Side-chain changes in a minibinder against a thioredoxin domain-containing protein

The target is a thioredoxin domain-containing protein.

Target sequence: MQIIDATSPEQFQQLLAEHPRVLVDFHKDNCPGCRMLEMSLQRVGAGDAGHGTTLLRVQLEVVGEAFFKGLGLQQTPTLSVFRDGDERARLPGFQSPAQIEAAIGEYLGG

Starting binder sequence: GEEEMAKIVIEYYEEKRAEGGYTDRELAAIMRRILSFFLTEAAIRRVMRRALRKAEDPGVREMVRRYFLN

Predicted complex (target, then binder):
Amino acid sequence: MQIIDATSPEQFQQLLAEHPRVLVDFHKDNCPGCRMLEMSLQRVGAGDAGHGTTLLRVQLEVVGEAFFKGLGLQQTPTLSVFRDGDERARLPGFQSPAQIEAAIGEYLGG
Amino acid sequence: GEEEMAKIVIEYYEEKRAEGGYTDRELAAIMRRILSFFLTEAAIRRVMRRALRKAEDPGVREMVRRYFLN
Repeated sequence: MQIIDATSPEQFQQLLAEHPRVLVDFHKDNCPGCRMLEMSLQRVGAGDAGHGTTLLRVQLEVVGEAFFKGLGLQQTPTLSVFRDGDERARLPGFQSPAQIEAAIGEYLGG
Repeated sequence: GEEEMAKIVIEYYEEKRAEGGYTDRELAAIMRRILSFFLTEAAIRRVMRRALRKAEDPGVREMVRRYFLN
């Protein structure tokens, strides 16, 4: 699973356009739930389910609170699933490795 | 590692207890479920002993002692 840390709101949008199958990890500093979600993502990335999927990490402190608010994000972590630039699912809070794999199968399968 | 995991546990409990909405028993059940995705029971106990030594908040210390190290 390719991992990219977005550097700006503009790059984030460009990366969504460039990659057909994307998981977006919306996270921030001092966020224990964010660190636990990243542990789940590492497990998925080590397995077959993450193959061919891009993990795009978007940090509040990098892109800004206005950008998060503009997307309607109400908590961190939030894991979003994008296919061909369209958000297909938004999963707030901690997600287990199995929950992430299920989301990949449901929204990025086929 | 185990040291970083102990810090995560402490910070999570501090955050969720400050927010309210959960009893200490409920938070412990949630944390046990989450940790079980990554750690064996023996590893959970090791992490929680580290958290007990590091935690300064008496409520967090009592929660760790009562629900993980009884």

All structures and effects on binding reported here come from computation, not experiment.

1. One would expect the I34P design to bind far more weakly than the starting binder, which remains the running best. In the binder's second helix, I34 rests against target M36 and F94, whereas the proline variant cannot be placed reliably on the target. Proline offers less hydrophobic reach and lacks the backbone NH that a helix needs, so it may disturb both the contact and the fold.

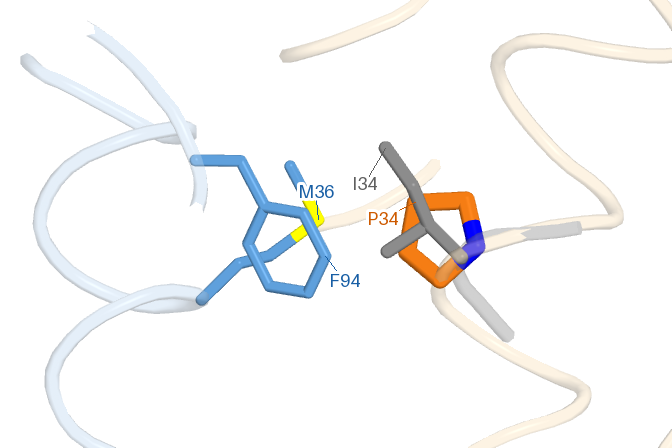
I34P beside target M36 and F94, with the old side chain in gray, the new one in orange and target residues in blue. Throughout, dashed lines are the polar contacts of just the one model drawn; a bond that most other predictions lack is treated as absent in the text.

2. With Y12Q, predicted binding deteriorates sharply versus the running best. Y12, in the binder's first helix, lies against target P32 and M36; with glutamine, no dependable bound arrangement emerges. A flexible polar amide is probably a poor substitute for a broad ring on these nonpolar side chains.

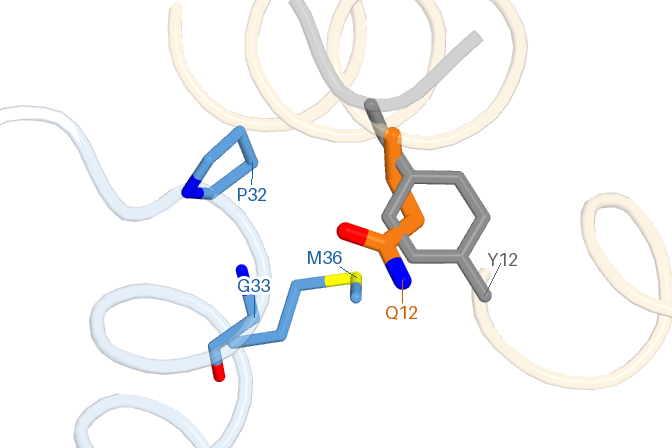
Y12Q with target P32, G33 and M36.

3. For binding to the target, I34L is predicted to be very harmful. Leucine is as large and about as hydrophobic as isoleucine, yet the fit against target M36 and F94 gives way to an uncertain complex. This suggests that shape, including where the side chain branches, matters at binder position 34.

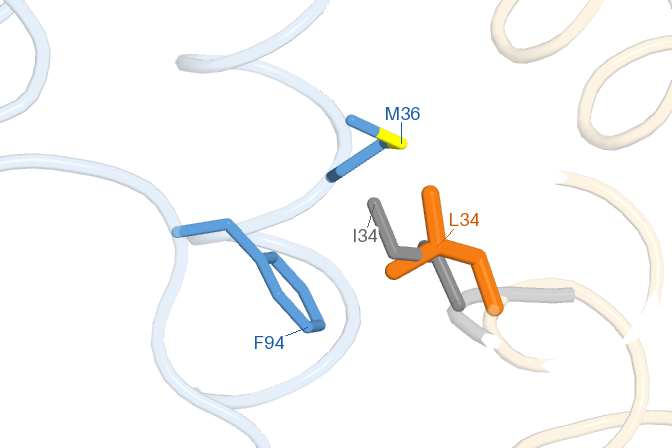
I34L with target M36 and F94.

4. If I8V is made, binding is likely to be poorer. From the first helix, binder I8 reaches target P32, R35 and M36. Valine keeps the branching but is one carbon smaller, and the binder's placement becomes doubtful, perhaps because that carbon is needed to fill the space between these residues.

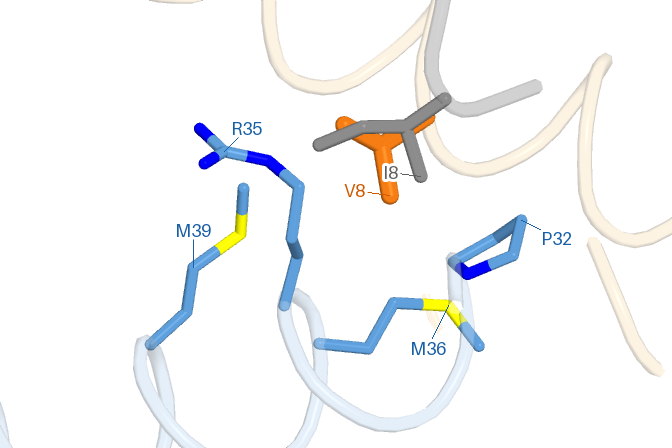
I8V with target P32, R35, M36 and M39.

5. A design combining E11D, E15I and F38Y would be expected to bind much more weakly than the running best. Beforehand, binder E11 and E15 both touch target P32, and E11 forms a salt bridge with target R35. F38, in the binder's second helix, sits among target M39, S40, R43, F94 and P97. The variant has no convincing binding mode. A shorter acid or an added hydroxyl in a crowded site could be responsible, but the changes cannot be separated.

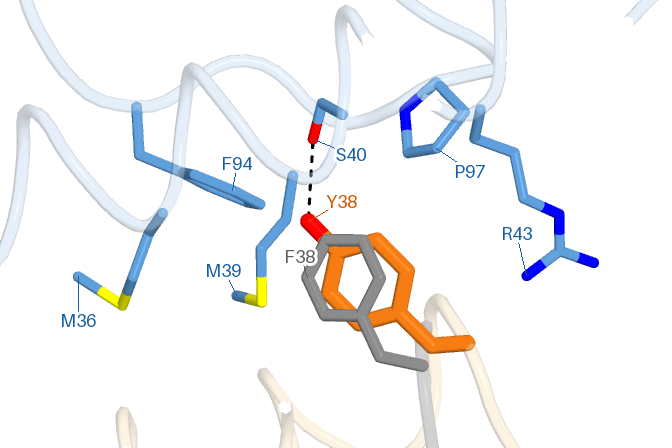
F38Y with target M36, M39, S40, R43, F94 and P97.

6. With I8D, E15L and I34M together, computed binding falls far below the running best. The original side chains collectively cover target P32, R35, M36 and F94, while the contacts of their replacements cannot be assigned with confidence. Burying a charge at binder position 8 is plausibly costly, even near target R35, although the other changes may contribute.

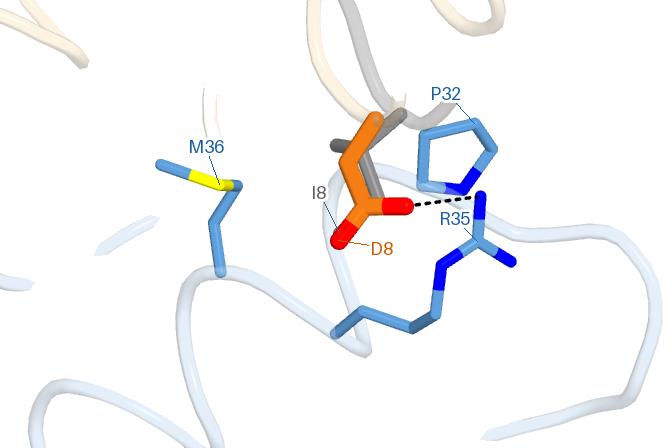
I8D with target P32, R35 and M36.

7. F38I is modelled as strongly detrimental to binding. The binder's phenylalanine ring spans the surface from target M39, S40 and R43 to F94 and P97, and without it the docking is unresolved. Isoleucine is also hydrophobic, but is probably too short and differently shaped to bridge this site.

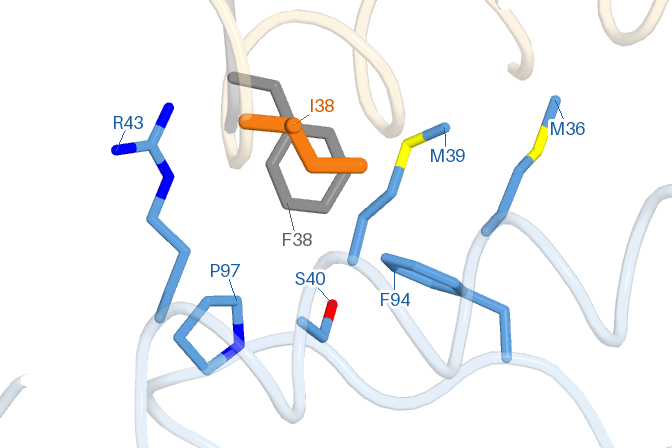
F38I with target M36, M39, S40, R43, F94 and P97.

8. If Y12I is introduced, binding is likely to be much poorer. The tyrosine's contacts with target P32 and M36 have no reliable counterpart in the variant. Taken with the glutamine result, this suggests that binder position 12 depends on the size or flat face of a ring, beyond hydrophobicity alone.

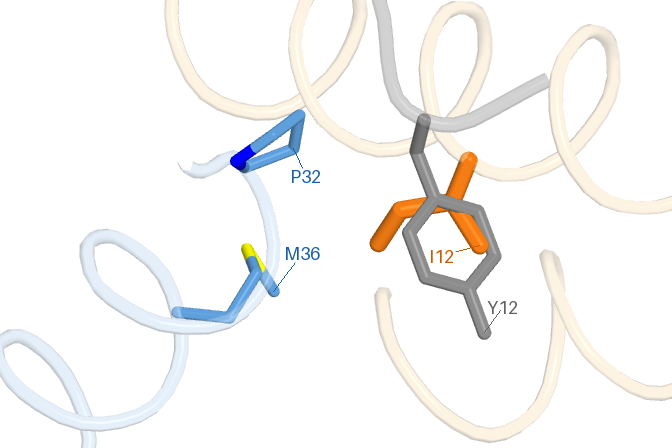
Y12I with target P32 and M36.

9. One would expect E15R to weaken binding relative to the running best. Binder E15 meets target P32 from the first helix, but the arginine design has no well-defined position on the target. Either the longer side chain or the reversed charge could be unfavorable here.

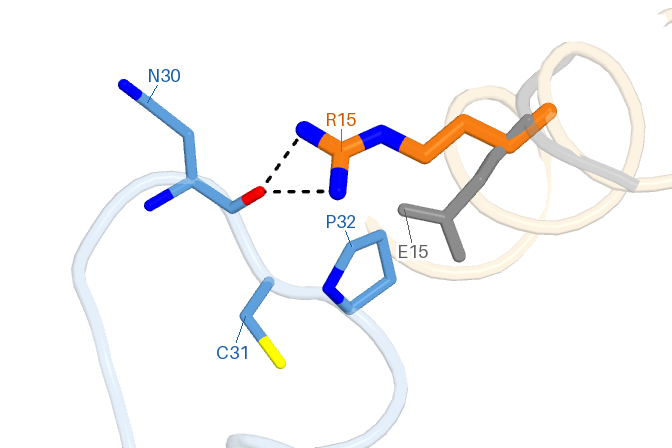
E15R with target N30, C31 and P32.

10. With E15V, predicted binding holds about steady. Valine keeps the contact with target P32, which suggests that this contact does not require an acid. Elsewhere, binder I8 gains target M39 and binder Y12 loses target P32. The change is not kept, and the starting binder is still the running best.

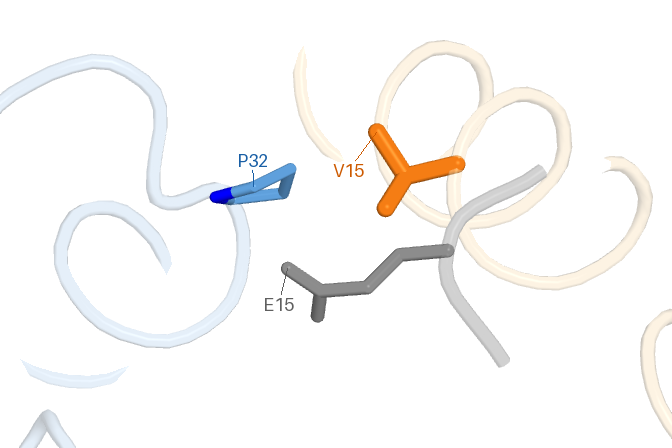
E15V with target P32.

11. For binding to the target, F37N is predicted to be beneficial, and it is carried forward. In the second helix, binder F37 lies against target F94, S96 and P97 and makes a backbone hydrogen bond to target R43. Asparagine retains only the P97 contact, and binder Y12 also loses target P32. These losses do not explain the gain, though a compact polar residue may be easier to accommodate here.

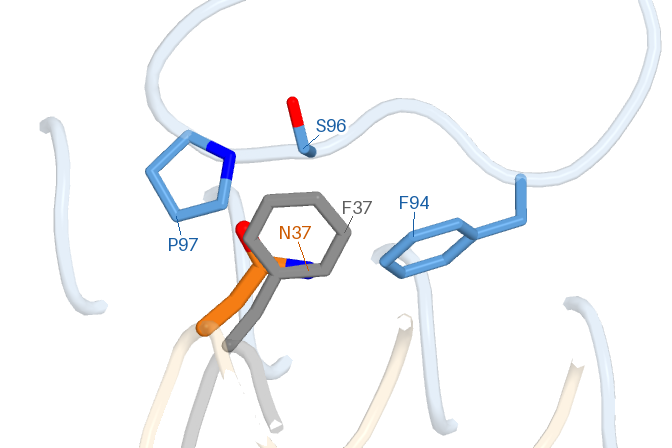
F37N with target F94, S96 and P97.

12. If Y12L is made on this background, binding is likely to be poorer, so tyrosine stays. Binder Y12 contacts target M36, whereas leucine only grazes target P32 and G33. Binder I8 picks up target P32, and binder V9 and F38 reach target M36, but these additions apparently do not make up for the missing ring.

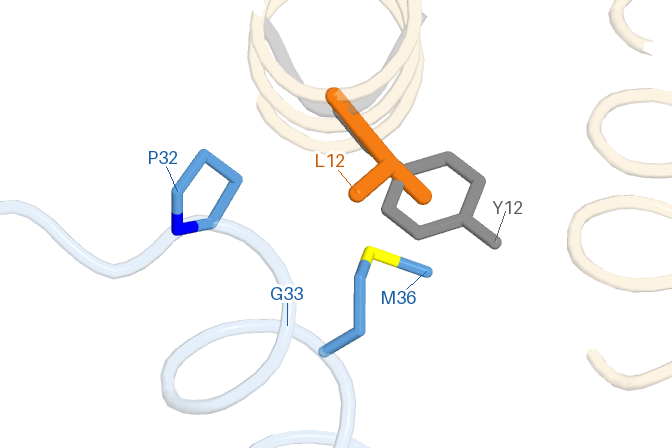
Y12L with target P32, G33 and M36.

13. The N37Q design would be expected to bind far more weakly than the running best, and N37 is retained. Asparagine touches target P97, while glutamine, one methylene longer, leaves the bound arrangement uncertain. Polarity alone therefore seems insufficient. Size is not a full explanation either, since the larger phenylalanine is accommodated; the exact placement of the amide may matter.

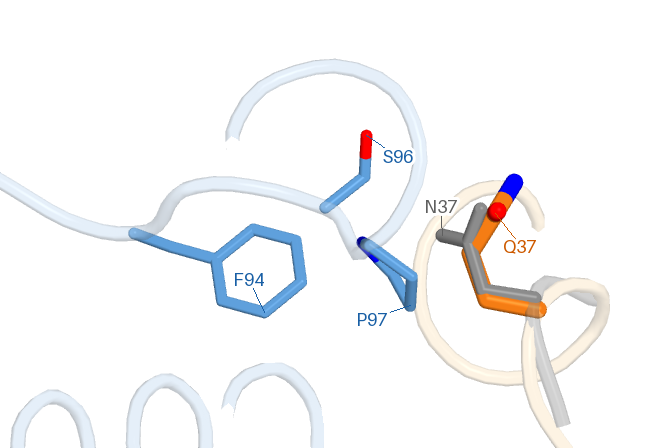
N37Q with target F94, S96 and P97.

14. With Y12F, modelled binding improves, giving a new running best. Phenylalanine keeps the contact with target M36 and adds P32, while binder I8 gains target P32 and binder F38 gains target R43. In this background, removing the hydroxyl may let the ring settle more closely on the nonpolar patch.

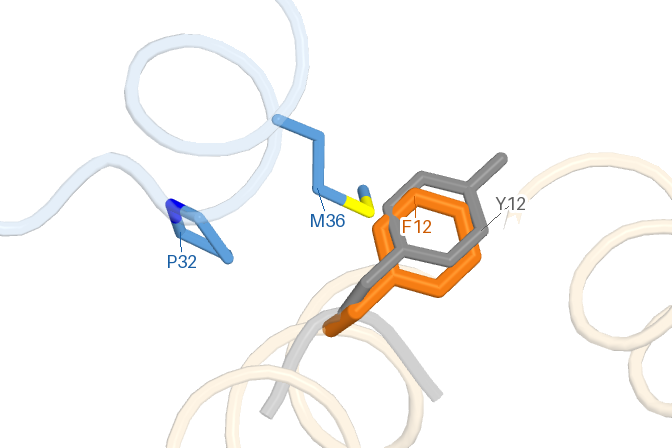
Y12F with target P32 and M36.

15. A43E is computed to benefit binding and joins the running best. Binder position 43 lies in the third helix, where neither alanine nor glutamate makes a lasting contact with the target. The contacts thus offer no explanation, although an indirect effect on charge or helix stability is possible.

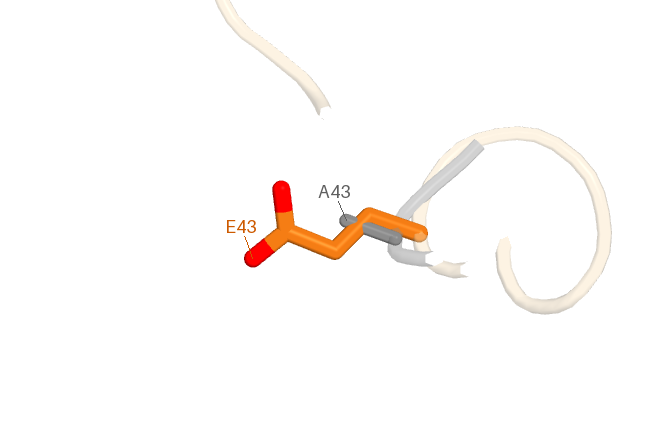
A43E in the binder, with no target residue near enough to be drawn.

16. If F12Y is now made, binding is likely to be much poorer, and the running best keeps F12. The restored tyrosine touches target M36 but not P32, and binder M31, in the second helix, loses its contact with target M36. The direction agrees with design 14, suggesting that the hydroxyl hinders the ring's fit among these neighbors.

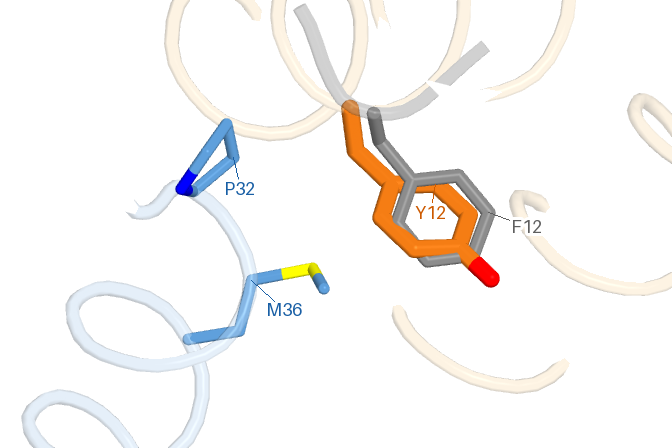
F12Y with target P32 and M36.

17. One would expect E11A, F12Y and M31I together to tighten binding, and all three are carried forward. Binder A11 still touches target P32 but gives up the salt bridge to target R35. Y12 keeps both of the phenylalanine's partners, target P32 and M36, while binder I31 lacks the methionine's steady contact with M36. Because F12Y alone is strongly unfavorable, one or both accompanying changes appear to compensate, perhaps by making room for tyrosine. Their separate contributions are unknown.

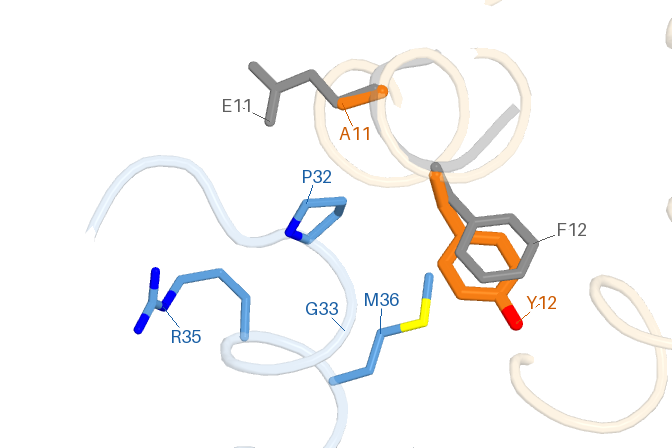
F12Y and E11A with target P32, G33, R35 and M36.

18. With F38L, predicted binding deteriorates, and the change is not kept. Leucine preserves the contacts with target M39 and F94 and the backbone hydrogen bond to target R43, but no longer lies against S40, R43 or P97. Binder N37 shifts from target P97 to S96, and binder Y12 gains target G33. Leucine appears to fill only part of the space that the ring occupies.

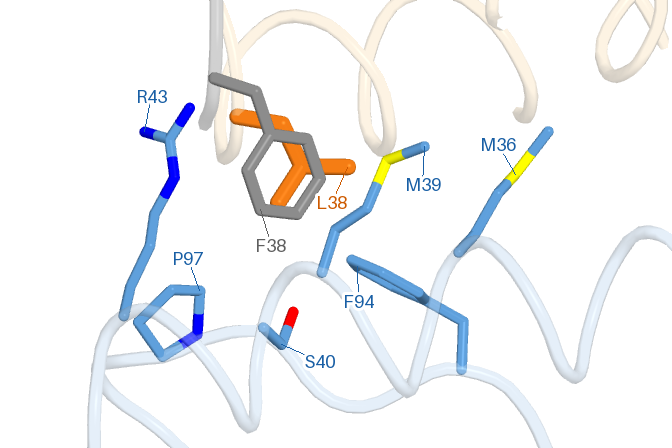
F38L with target M36, M39, S40, R43, F94 and P97.

The overall best is design 17, which differs from the start by E11A, M31I, F37N and A43E. It is predicted to bind far better than the starting binder, and its interface is modelled with confidence.

Final binder sequence: GEEEMAKIVIAYYEEKRAEGGYTDRELAAIIRRILSNFLTEAEIRRVMRRALRKAEDPGVREMVRRYFLN

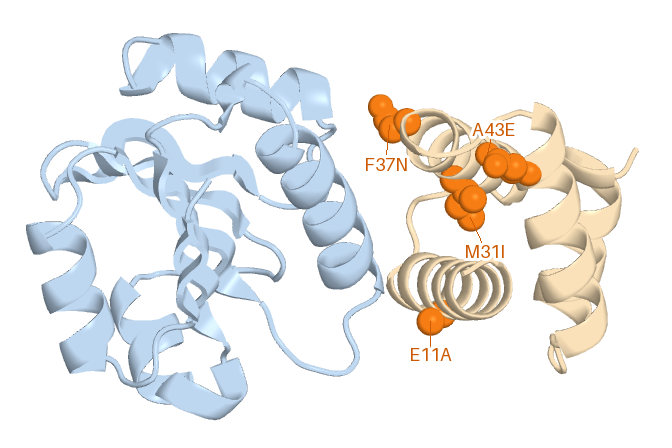
The final complex, with the target in pale blue, the binder in pale orange and side chains that differ from the start as orange spheres.

The predictions favor a binder that covers a largely nonpolar target surface with closely fitted side chains from two helices. On the binder's first helix, I8 meets target P32, R35 and M36, and an aromatic ring at position 12 covers target P32 and M36. Phenylalanine is preferred there alongside binder E11 and M31, while tyrosine serves well alongside A11 and I31. Binder M5 touches target M39 but is untested. The binder's other contacts with target P32 seem less demanding: position 15 accepts glutamate or valine, and the best design has alanine at 11, without the salt bridge.

On the binder's second helix, the predictions favor isoleucine at 34 against target M36 and F94, and phenylalanine at 38 across target M39, S40, R43, F94 and P97. Asparagine is preferred at 37, beside target P97, and in the final design both N37 and F38 make backbone hydrogen bonds to target R43. Glutamate is favored at binder position 43 despite making no steady contact.

The predictions argue against nonaromatic residues at binder positions 12 and 38, proline at 34 and arginine at 15. They also caution against assuming that similar side chains are interchangeable, since I8V, I34L and N37Q each weaken computed binding.